# Varying an antibody Fv against an Actinomyces YlxR protein

The target was a YlxR domain-containing protein from Actinomyces.

Target sequence, whose residues carry no prefix: MATTSHVPERTCIGCRQRAPRAQLLRLVLTSSGELDVDARAVRPGRGAWIHPDPECLTLAERRRAAPRALRTCGPLDVARVRGFLERGLVNDSEVPAARPGERTTDSEGG

Starting Fv, with heavy (H:) and light (L:) chains each numbered sequentially: VH: QVQLVQSGAEVKKPGSSVKVSCKASGGSSVIYMINWVRQAPGQGLEWMGGIFPVPNKINYAQKFQGRVTITADKSTSTAYMELSSLRSEDTAVYYCAREEISEGGSDGAFEVWGQGTTVTVSS VL: QSVLTQPPSASGTPGQRVTISCSGSSSNIEDFPVNWYQQLPGTAPKLLIYDNNKRPSGVPDRFSGSKSGTSASLAISGLQSEDEADYYCAAFDFDLGELVFGGGIKLTVL

Predicted complex (target, then binder):
């Protein structure tokens, strides 16, 4: 058994690939039940993870993956997430970063 | 009306590679994934991976990561699965299966299956 | 070793109702749709039930699916000799990032 360090991985809700958490954006529900980006992966509550890639967002929307991963009913508007991705492409210096090595016990729990 | 037709049976030596094709006909313009599932003799179904040909996103089962390569050619509506470093345990029937991604659809519903490709690995 | 657990076999006589079980977890069956496949000897699998309880066109209504918590069931009423086959449950597992199948159950009629 190897005792190498583990990089935390999460499943992208769009393309279903596992990826290092640092490569993914965390999505959460606001207190009003709206889908929002948790760019620093620090907000409490259940989270979902997605590549910062418009194609993955399109796949997730078609599959209704965000409501399932966040355990909520009904469709979720992706406009905030899409806007975030578009701004990130224009402002390269503001690329979101997940906290390396951080493991939160409240993001995938239920 | 979608049909999946796979390439023919293959006999391979250990250590070699096999590439199985899966050609779709009669399809629509909906988003879909082509999945690969194998079944060793007398055994159950085992998902190997899949590809969204558009936007060319590929998903591999961890067990096969590093040995399997899945690709697609949109111009010929053909997906491919290549398994390298073959061992006798890779003797199986290899299926391709289409998963249609409809609005509000279901993950993992494979509504169309190819006929299967028998791969035999023996010395 | 299957992530989804099915009994290895079941049997029934023509006209009976049989129920086939599938046990999973919160990372798969609880949150994601369950699909069922029928595999007749020497043939490719065929989608029998999708999205927990929906039937594709051409599947008789004597096949029904249900889900409760981390368990799913396939019920076959009015059992017929042509129902003798292997039956697989399947679901997406979000923690693994993989589609997973149950180990399969051989249904014998008579």
């Amino acid at each position: 058994m190897a005792t190498t360090s583990h990089v935390p991985e999460r499943t992208c809700i769009g393309c279903r690939q596992r990826a290092p958490r640092a490569q993914l954006l965390r999505l959460v529900l606001t207190s009003s039940g709206e889908l929002d980006v948790d760019a620093r992966a620090v907000r409490p509550g259940r989270g979902a993870w997605i590549h910062p890639d418009p194609e993955c967002l399109t796949l997730a929307e078609r599959r209704r993956a965000a409501p399932r991963a966040l355990r909520t009913c009904g469709p979720l508007d992706v406009a905030r997430v899409r806007g975030f991705l578009e701004r990130g492409l224009v402002n390269d210096s503001e690329v979101p970063a997940a906290r390396p090595g951080e493991r939160t016990t409240d993001s995938e729990g239920g | 009306q979608v049909q999946l037709v796979q390439s023919g049976a293959e006999v391979k030596k250990p250590g070699s590679s096999v590439k199985v094709s899966c050609k779709a006909s009669g399809g629509s313009s909906v988003i879909y994934m082509i999945n690969w599932v194998r079944q060793a003799p007398g055994q159950g179904l085992e998902w190997m991976g899949g590809i969204f040909p558009v936007p060319n996103k590929i998903n591999y089962a961890q067990k096969f990561q590093g040995r399997v390569t899945i690709t697609a050619d949109k111009s010929t509506s053909t997906a491919y699965m290549e398994l390298s470093s073959l061992r006798s345990e890779d003797t199986a029937v290899y299926y391709c299966a289409r998963e249609e991604i409809s609005e509000g659809g279901s993950d993992g519903a494979f509504e169309v299956w190819g006929q299967g490709t028998t791969v035999t690995v023996s010395s | 070793q299957s992530v989804l657990t099915q009994p290895p076999s079941a049997s029934g006589t023509p006209g009976q109702r049989v129920t086939i079980s599938c046990s999973g977890s919160s990372s798969n069956i609880e949150d994601f749709p369950v699909n069922w496949y029928q595999q007749l000897p020497g043939t490719a699998p065929k989608l029998l039930i999708y999205d927990n309880n929906k039937r594709p066109s051409g599947v008789p209504d004597r096949f029904s699916g249900s889900k409760s918590g981390t368990s799913a069931s396939l019920a076959i009423s009015g059992l017929q000799s042509e129902d003798e086959a292997d039956y697989y449950c399947a679901a997406f597992d979000f923690d693994l990032g993989e589609l997973v199948f149950g180990g399969g159950i051989k249904l014998t009629v008579l």

All structures and outcomes here were predicted by computation, and none was tested in an experiment.

## 1. H:D107Q

With H:D107Q in CDR-H3, predicted binding was far weaker than for the starting design, which remained the incumbent. The aspartate had formed salt bridges with R16 and R63, whereas the variant could not be placed reliably. Glutamine is longer and neutral, so it probably could not replace a charge between these arginines.

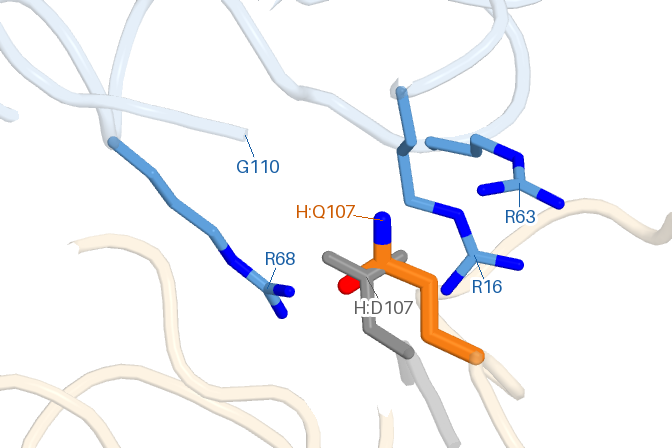
H:D107Q, with the old side chain in gray, the new one in orange, and target residues including R16, R63 and R68 in blue. Here and below, any dashes link polar atoms that lie close in one sampled model; the text goes by what most predictions agree on, which may be fewer bonds.

## 2. H:E103D

The CDR-H3 substitution H:E103D scored below the incumbent and was dropped. The glutamate had only grazed R62 and R64, and shortening it left the binding mode uncertain. Such light contacts did not explain the loss.

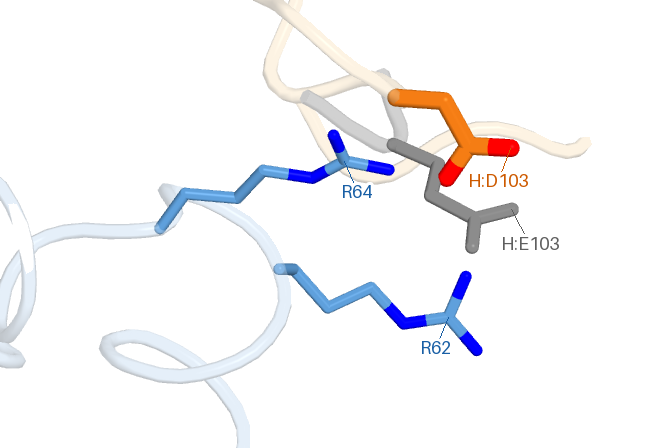
H:E103D beside target residues R62 and R64.

## 3. H:P55Y

H:P55Y in CDR-H2 gave a far better predicted binder, which became the incumbent. Proline had rested against E55, while tyrosine reached both E55 and L59, a turn further along the target helix. Covering that leucine with a broad ring plausibly drove the gain.

Other contacts shifted too. H:K57 moved its packing from C15 to C56, and H:D107 added a salt bridge with R68, while R16 lost its packing with H:N59 and its salt bridge with H:E99.

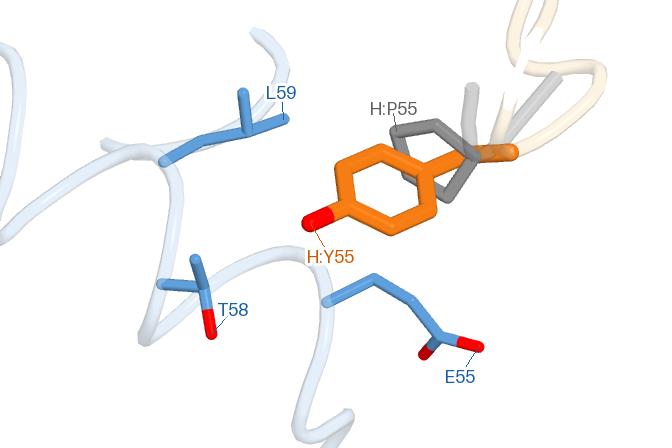
H:P55Y with target residues E55, T58 and L59.

## 4. H:D107E

Predicted binding was weaker with H:D107E, so the incumbent stood. Aspartate had paired with R16, R63 and R68, but glutamate engaged only R63. L:F32 also left R68, and new contacts of H:F52 with C15 and L:E30 with R71 did not compensate. Since the charge was unchanged, side-chain length appeared to matter as well.

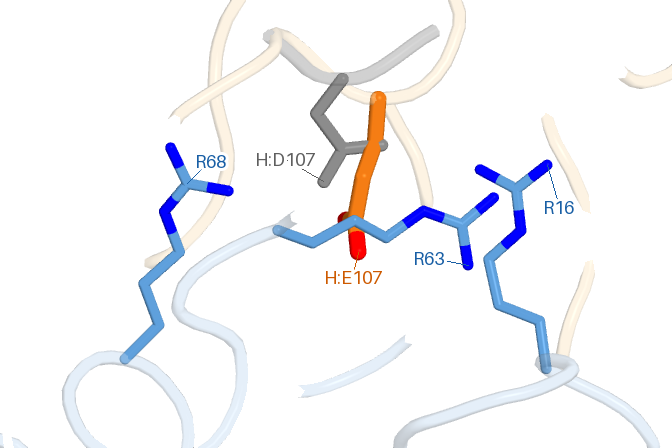
H:D107E among target residues R16, R63 and R68.

## 5. H:F52V and L:G97K

Together, H:F52V in CDR-H2 and L:G97K in CDR-L3 scored far below the incumbent and were discarded. H:F52 had packed against L59, and L:G97 had brushed T11 and R16; the variant had no dependable pose. Valine may have been too short, or lysine repelled by R16, but their effects could not be separated.

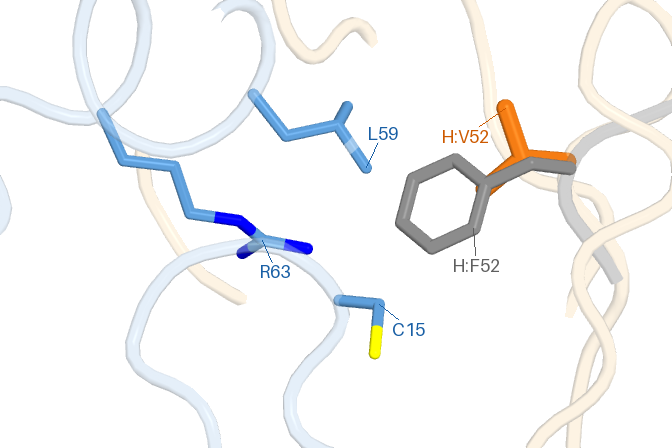
H:F52V laid onto the earlier design's pose, near target residues C15, L59 and R63.

## 6. H:E99Q and H:G104Y

The CDR-H3 pair H:E99Q and H:G104Y made a much poorer predicted binder and was not kept. H:E99 had formed a salt bridge with R63, while H:G104 had lain at the edge of R62 and R64. The new complex could not be modelled with confidence. Lost charge, a bulky ring in place of a flexible glycine, or both could have been responsible.

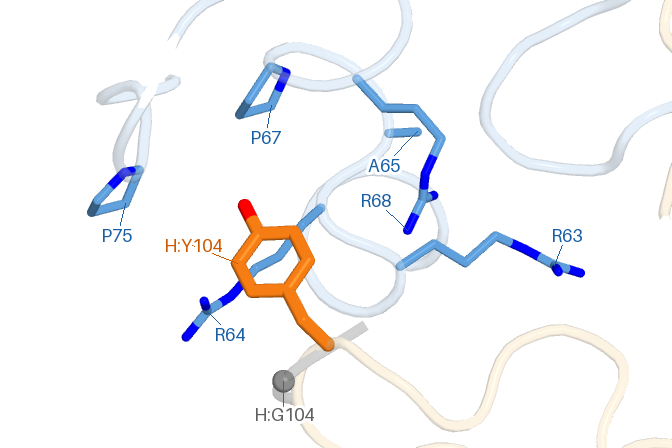
H:G104Y laid onto the earlier design's pose, with target residues including R63, R64 and R68.

## 7. H:I58H

H:I58H in CDR-H2 scored about level with the incumbent, which stayed. Both residues hydrogen-bonded to Q17 through their backbone, which likely made the side chain unimportant. Elsewhere, H:I101 gained packing against R62 and H:D107 lost its salt bridge with R63.

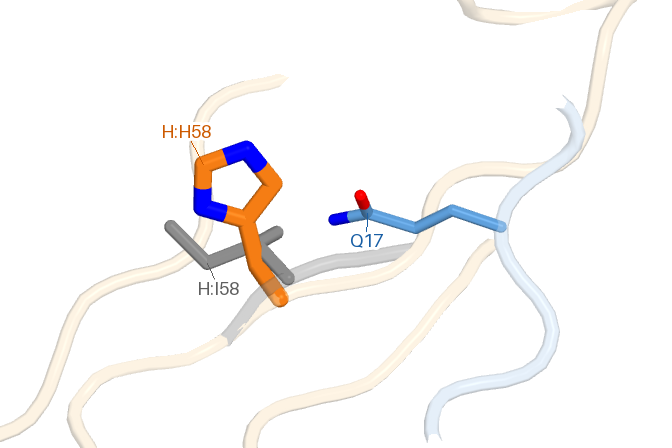
H:I58H next to target residue Q17.

## 8. H:K57S

The variant carrying H:K57S in CDR-H2 was expected to be a far weaker binder and was set aside. Lysine had formed a salt bridge with D53 and leaned on C56; with serine, no convincing pose emerged. This acidic spot on an otherwise arginine-rich surface seemed to call for a long, positive side chain.

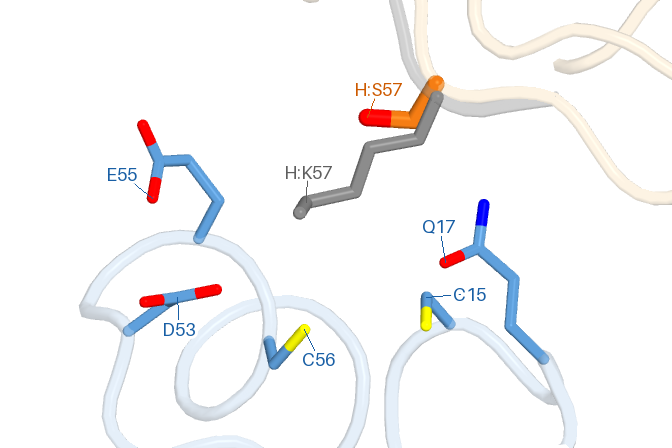
H:K57S laid onto the earlier design's pose, with target residues including D53, E55 and C56.

## 9. H:D107G and L:D31N

Combining H:D107G with L:D31N in CDR-L1 made predicted binding much weaker, and neither was retained. Glycine kept no stable contact where aspartate had bridged R16, R63 and R68. L:N31 still touched R71, but without the former salt bridge. H:I101 gained packing against R62 and L:D51 paired with R68, yet losing the acids probably outweighed this, in shares that remained unknown.

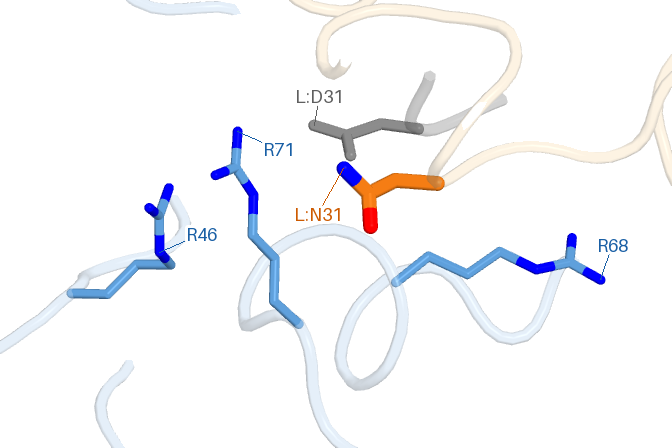
L:D31N with target residues R46, R68 and R71.

## 10. H:V30T and L:F94D

H:V30T in CDR-H1 and L:F94D in CDR-L3 scored above the incumbent, and both were carried forward. Neither H:V30 nor H:T30 made lasting contact with the target. L:D94 kept the backbone hydrogen bond to T11, exchanged the ring's packing for a side-chain hydrogen bond to that threonine, and added a backbone bond to R18. H:I101 also settled against R62, and L:F32 against R16.

An acid plausibly suited this polar, basic patch, although neither substitution was tried alone.

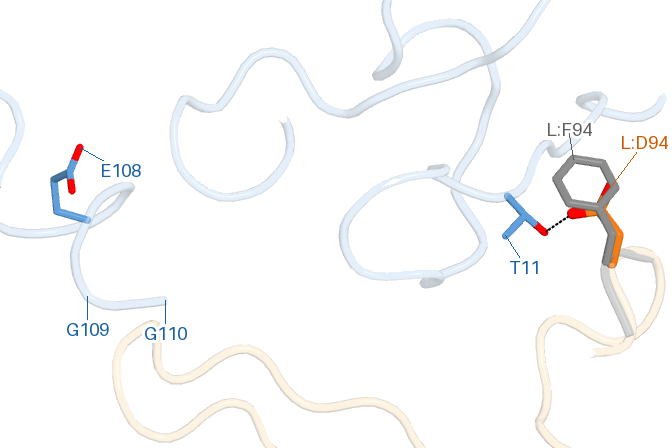
L:F94D with target residues T11, E108, G109 and G110.

## 11. H:I58L and H:I101L

Predicted binding was essentially unchanged by H:I58L in CDR-H2 with H:I101L in CDR-H3, so the incumbent held. The backbone bond from H:L58 to Q17 persisted. H:L101 still lay against R62 and R63, but lacked isoleucine's contact with L59 and backbone bond to R62. Meanwhile, H:K57 gained packing and a salt bridge with E55, perhaps offsetting those losses.

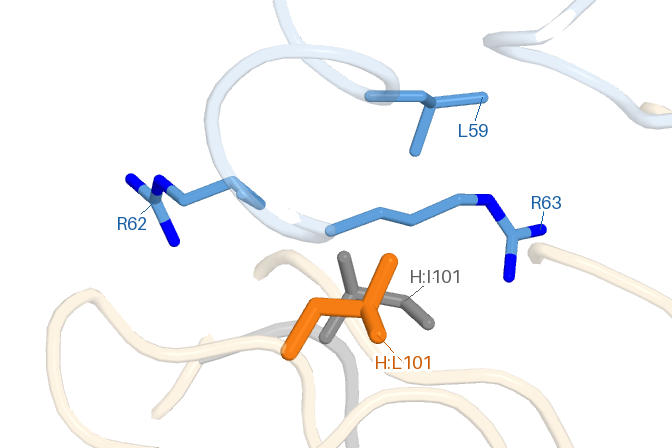
H:I101L beside target residues L59, R62 and R63.

## 12. H:N59W

H:N59W in CDR-H2 produced a far poorer predicted binder and was rejected. Asparagine had hydrogen-bonded to Q17 and the backbone of C15, whereas the tryptophan variant found no reliable placement. The large ring probably could not fit where a small amide had approached the target's main chain.

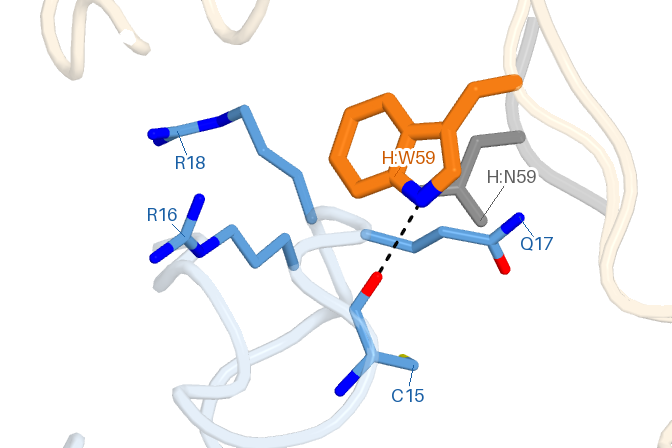
H:N59W with target residues C15, R16, Q17 and R18.

## 13. L:G97A

The CDR-L3 substitution L:G97A scored about the same as the incumbent and was not adopted. Glycine had only skimmed T11, R16 and R18, while alanine packed against R18. However, L:D95 lost its backbone bond to R18 and L:D31 its salt bridge with R46, so gains and losses may have cancelled.

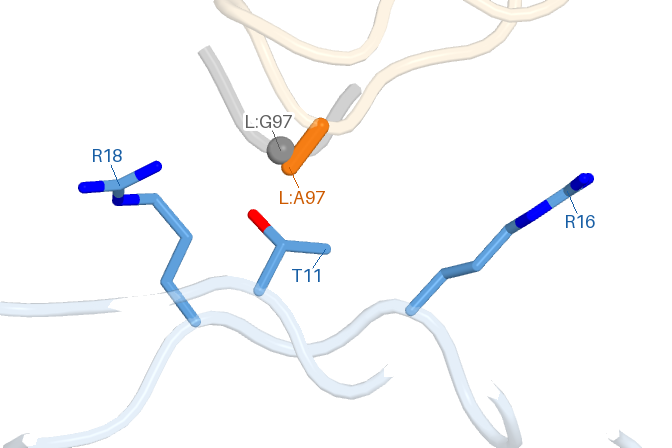
L:G97A near target residues T11, R16 and R18.

## 14. H:I101D and L:F32Y

With H:I101D in CDR-H3 and L:F32Y in CDR-L1, the Fv was expected to be a much weaker binder, and the incumbent remained. H:I101 had packed against L59, R62 and R63 and made a backbone bond to R62; aspartate hardly reached the arginines. L:F32 had rested on R16 and R68, while tyrosine merely grazed R68.

Either loss of packing could have mattered. Arginine has a nonpolar stem as well as a charged tip, so an acid need not suit every position beside it.

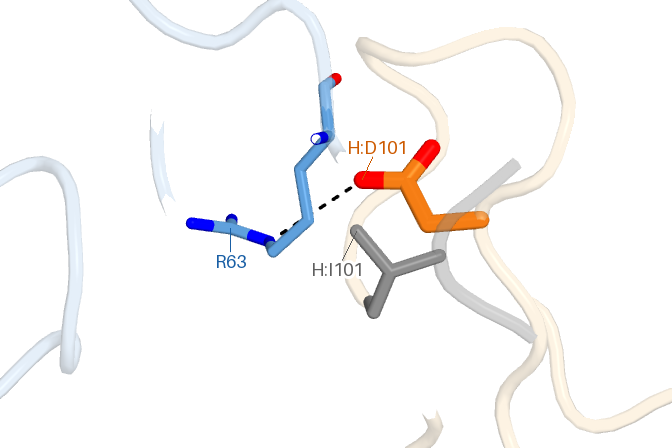
H:I101D near target residue R63, with the old binder laid onto the new pose.

## 15. H:F52I

Predicted binding was stronger with H:F52I in CDR-H2, and this variant became the incumbent. Isoleucine packed against L59 as phenylalanine had, while H:K57 gained packing and a salt bridge with E55. The smaller hydrophobic side chain may have let the loop sit better, but the same lysine contacts had brought no net gain in step 11, so the explanation remained incomplete.

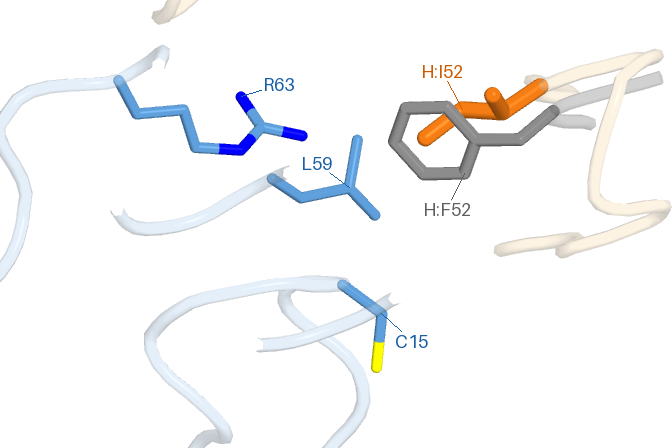
H:F52I with target residues C15, L59 and R63.

## The resulting design and what the predictions favored

The best design carried H:V30T, H:F52I, H:P55Y and L:F94D. It was a far better predicted binder than the start, with a confidently modelled interface.

Its sequence: VH: QVQLVQSGAEVKKPGSSVKVSCKASGGSSTIYMINWVRQAPGQGLEWMGGIIPVYNKINYAQKFQGRVTITADKSTSTAYMELSSLRSEDTAVYYCAREEISEGGSDGAFEVWGQGTTVTVSS VL: QSVLTQPPSASGTPGQRVTISCSGSSSNIEDFPVNWYQQLPGTAPKLLIYDNNKRPSGVPDRFSGSKSGTSASLAISGLQSEDEADYYCAAFDDDLGELVFGGGIKLTVL

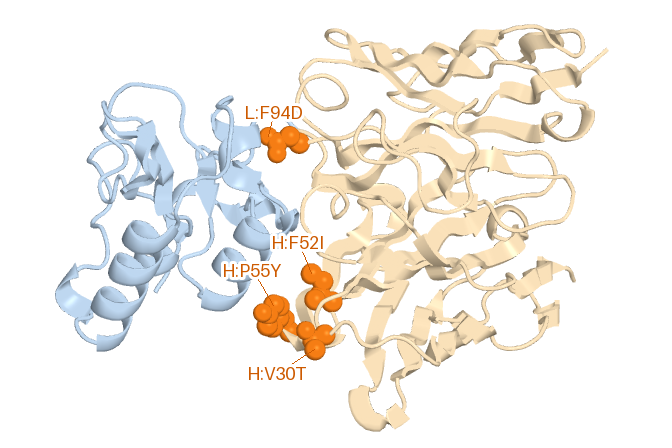
The whole final complex, with the target in pale blue, the binder in pale orange, and side chains that differ from the start as orange spheres.

The predictions favored acids facing the target's arginines: a short aspartate at H:D107 among R16, R63 and R68, supported by H:E99 at R63 and L:D31 at R46 and R71. The acidic D53 and E55 were matched by a long, positive H:K57.

Around L59, they favored nonpolar packing from aromatic H:Y55 and aliphatic H:I52 and H:I101, with H:I31 against neighbouring R62. L:F32, L:P33 and L:F92 supplied packing across T11, R16 and R68. Along T11 and C15 to R18, small polar residues fitted at H:N59 and, less certainly, L:D94, alongside backbone bonds from L:D95 and the more tolerant H:I58.

The models disfavored neutralizing or lengthening H:D107, shortening H:E103, trimming H:K57 to serine and putting a bulky ring at H:N59. Paired substitutions also suggested caution about removing the other arginine-facing acids, charging H:I101, or placing large side chains at H:G104 and L:G97.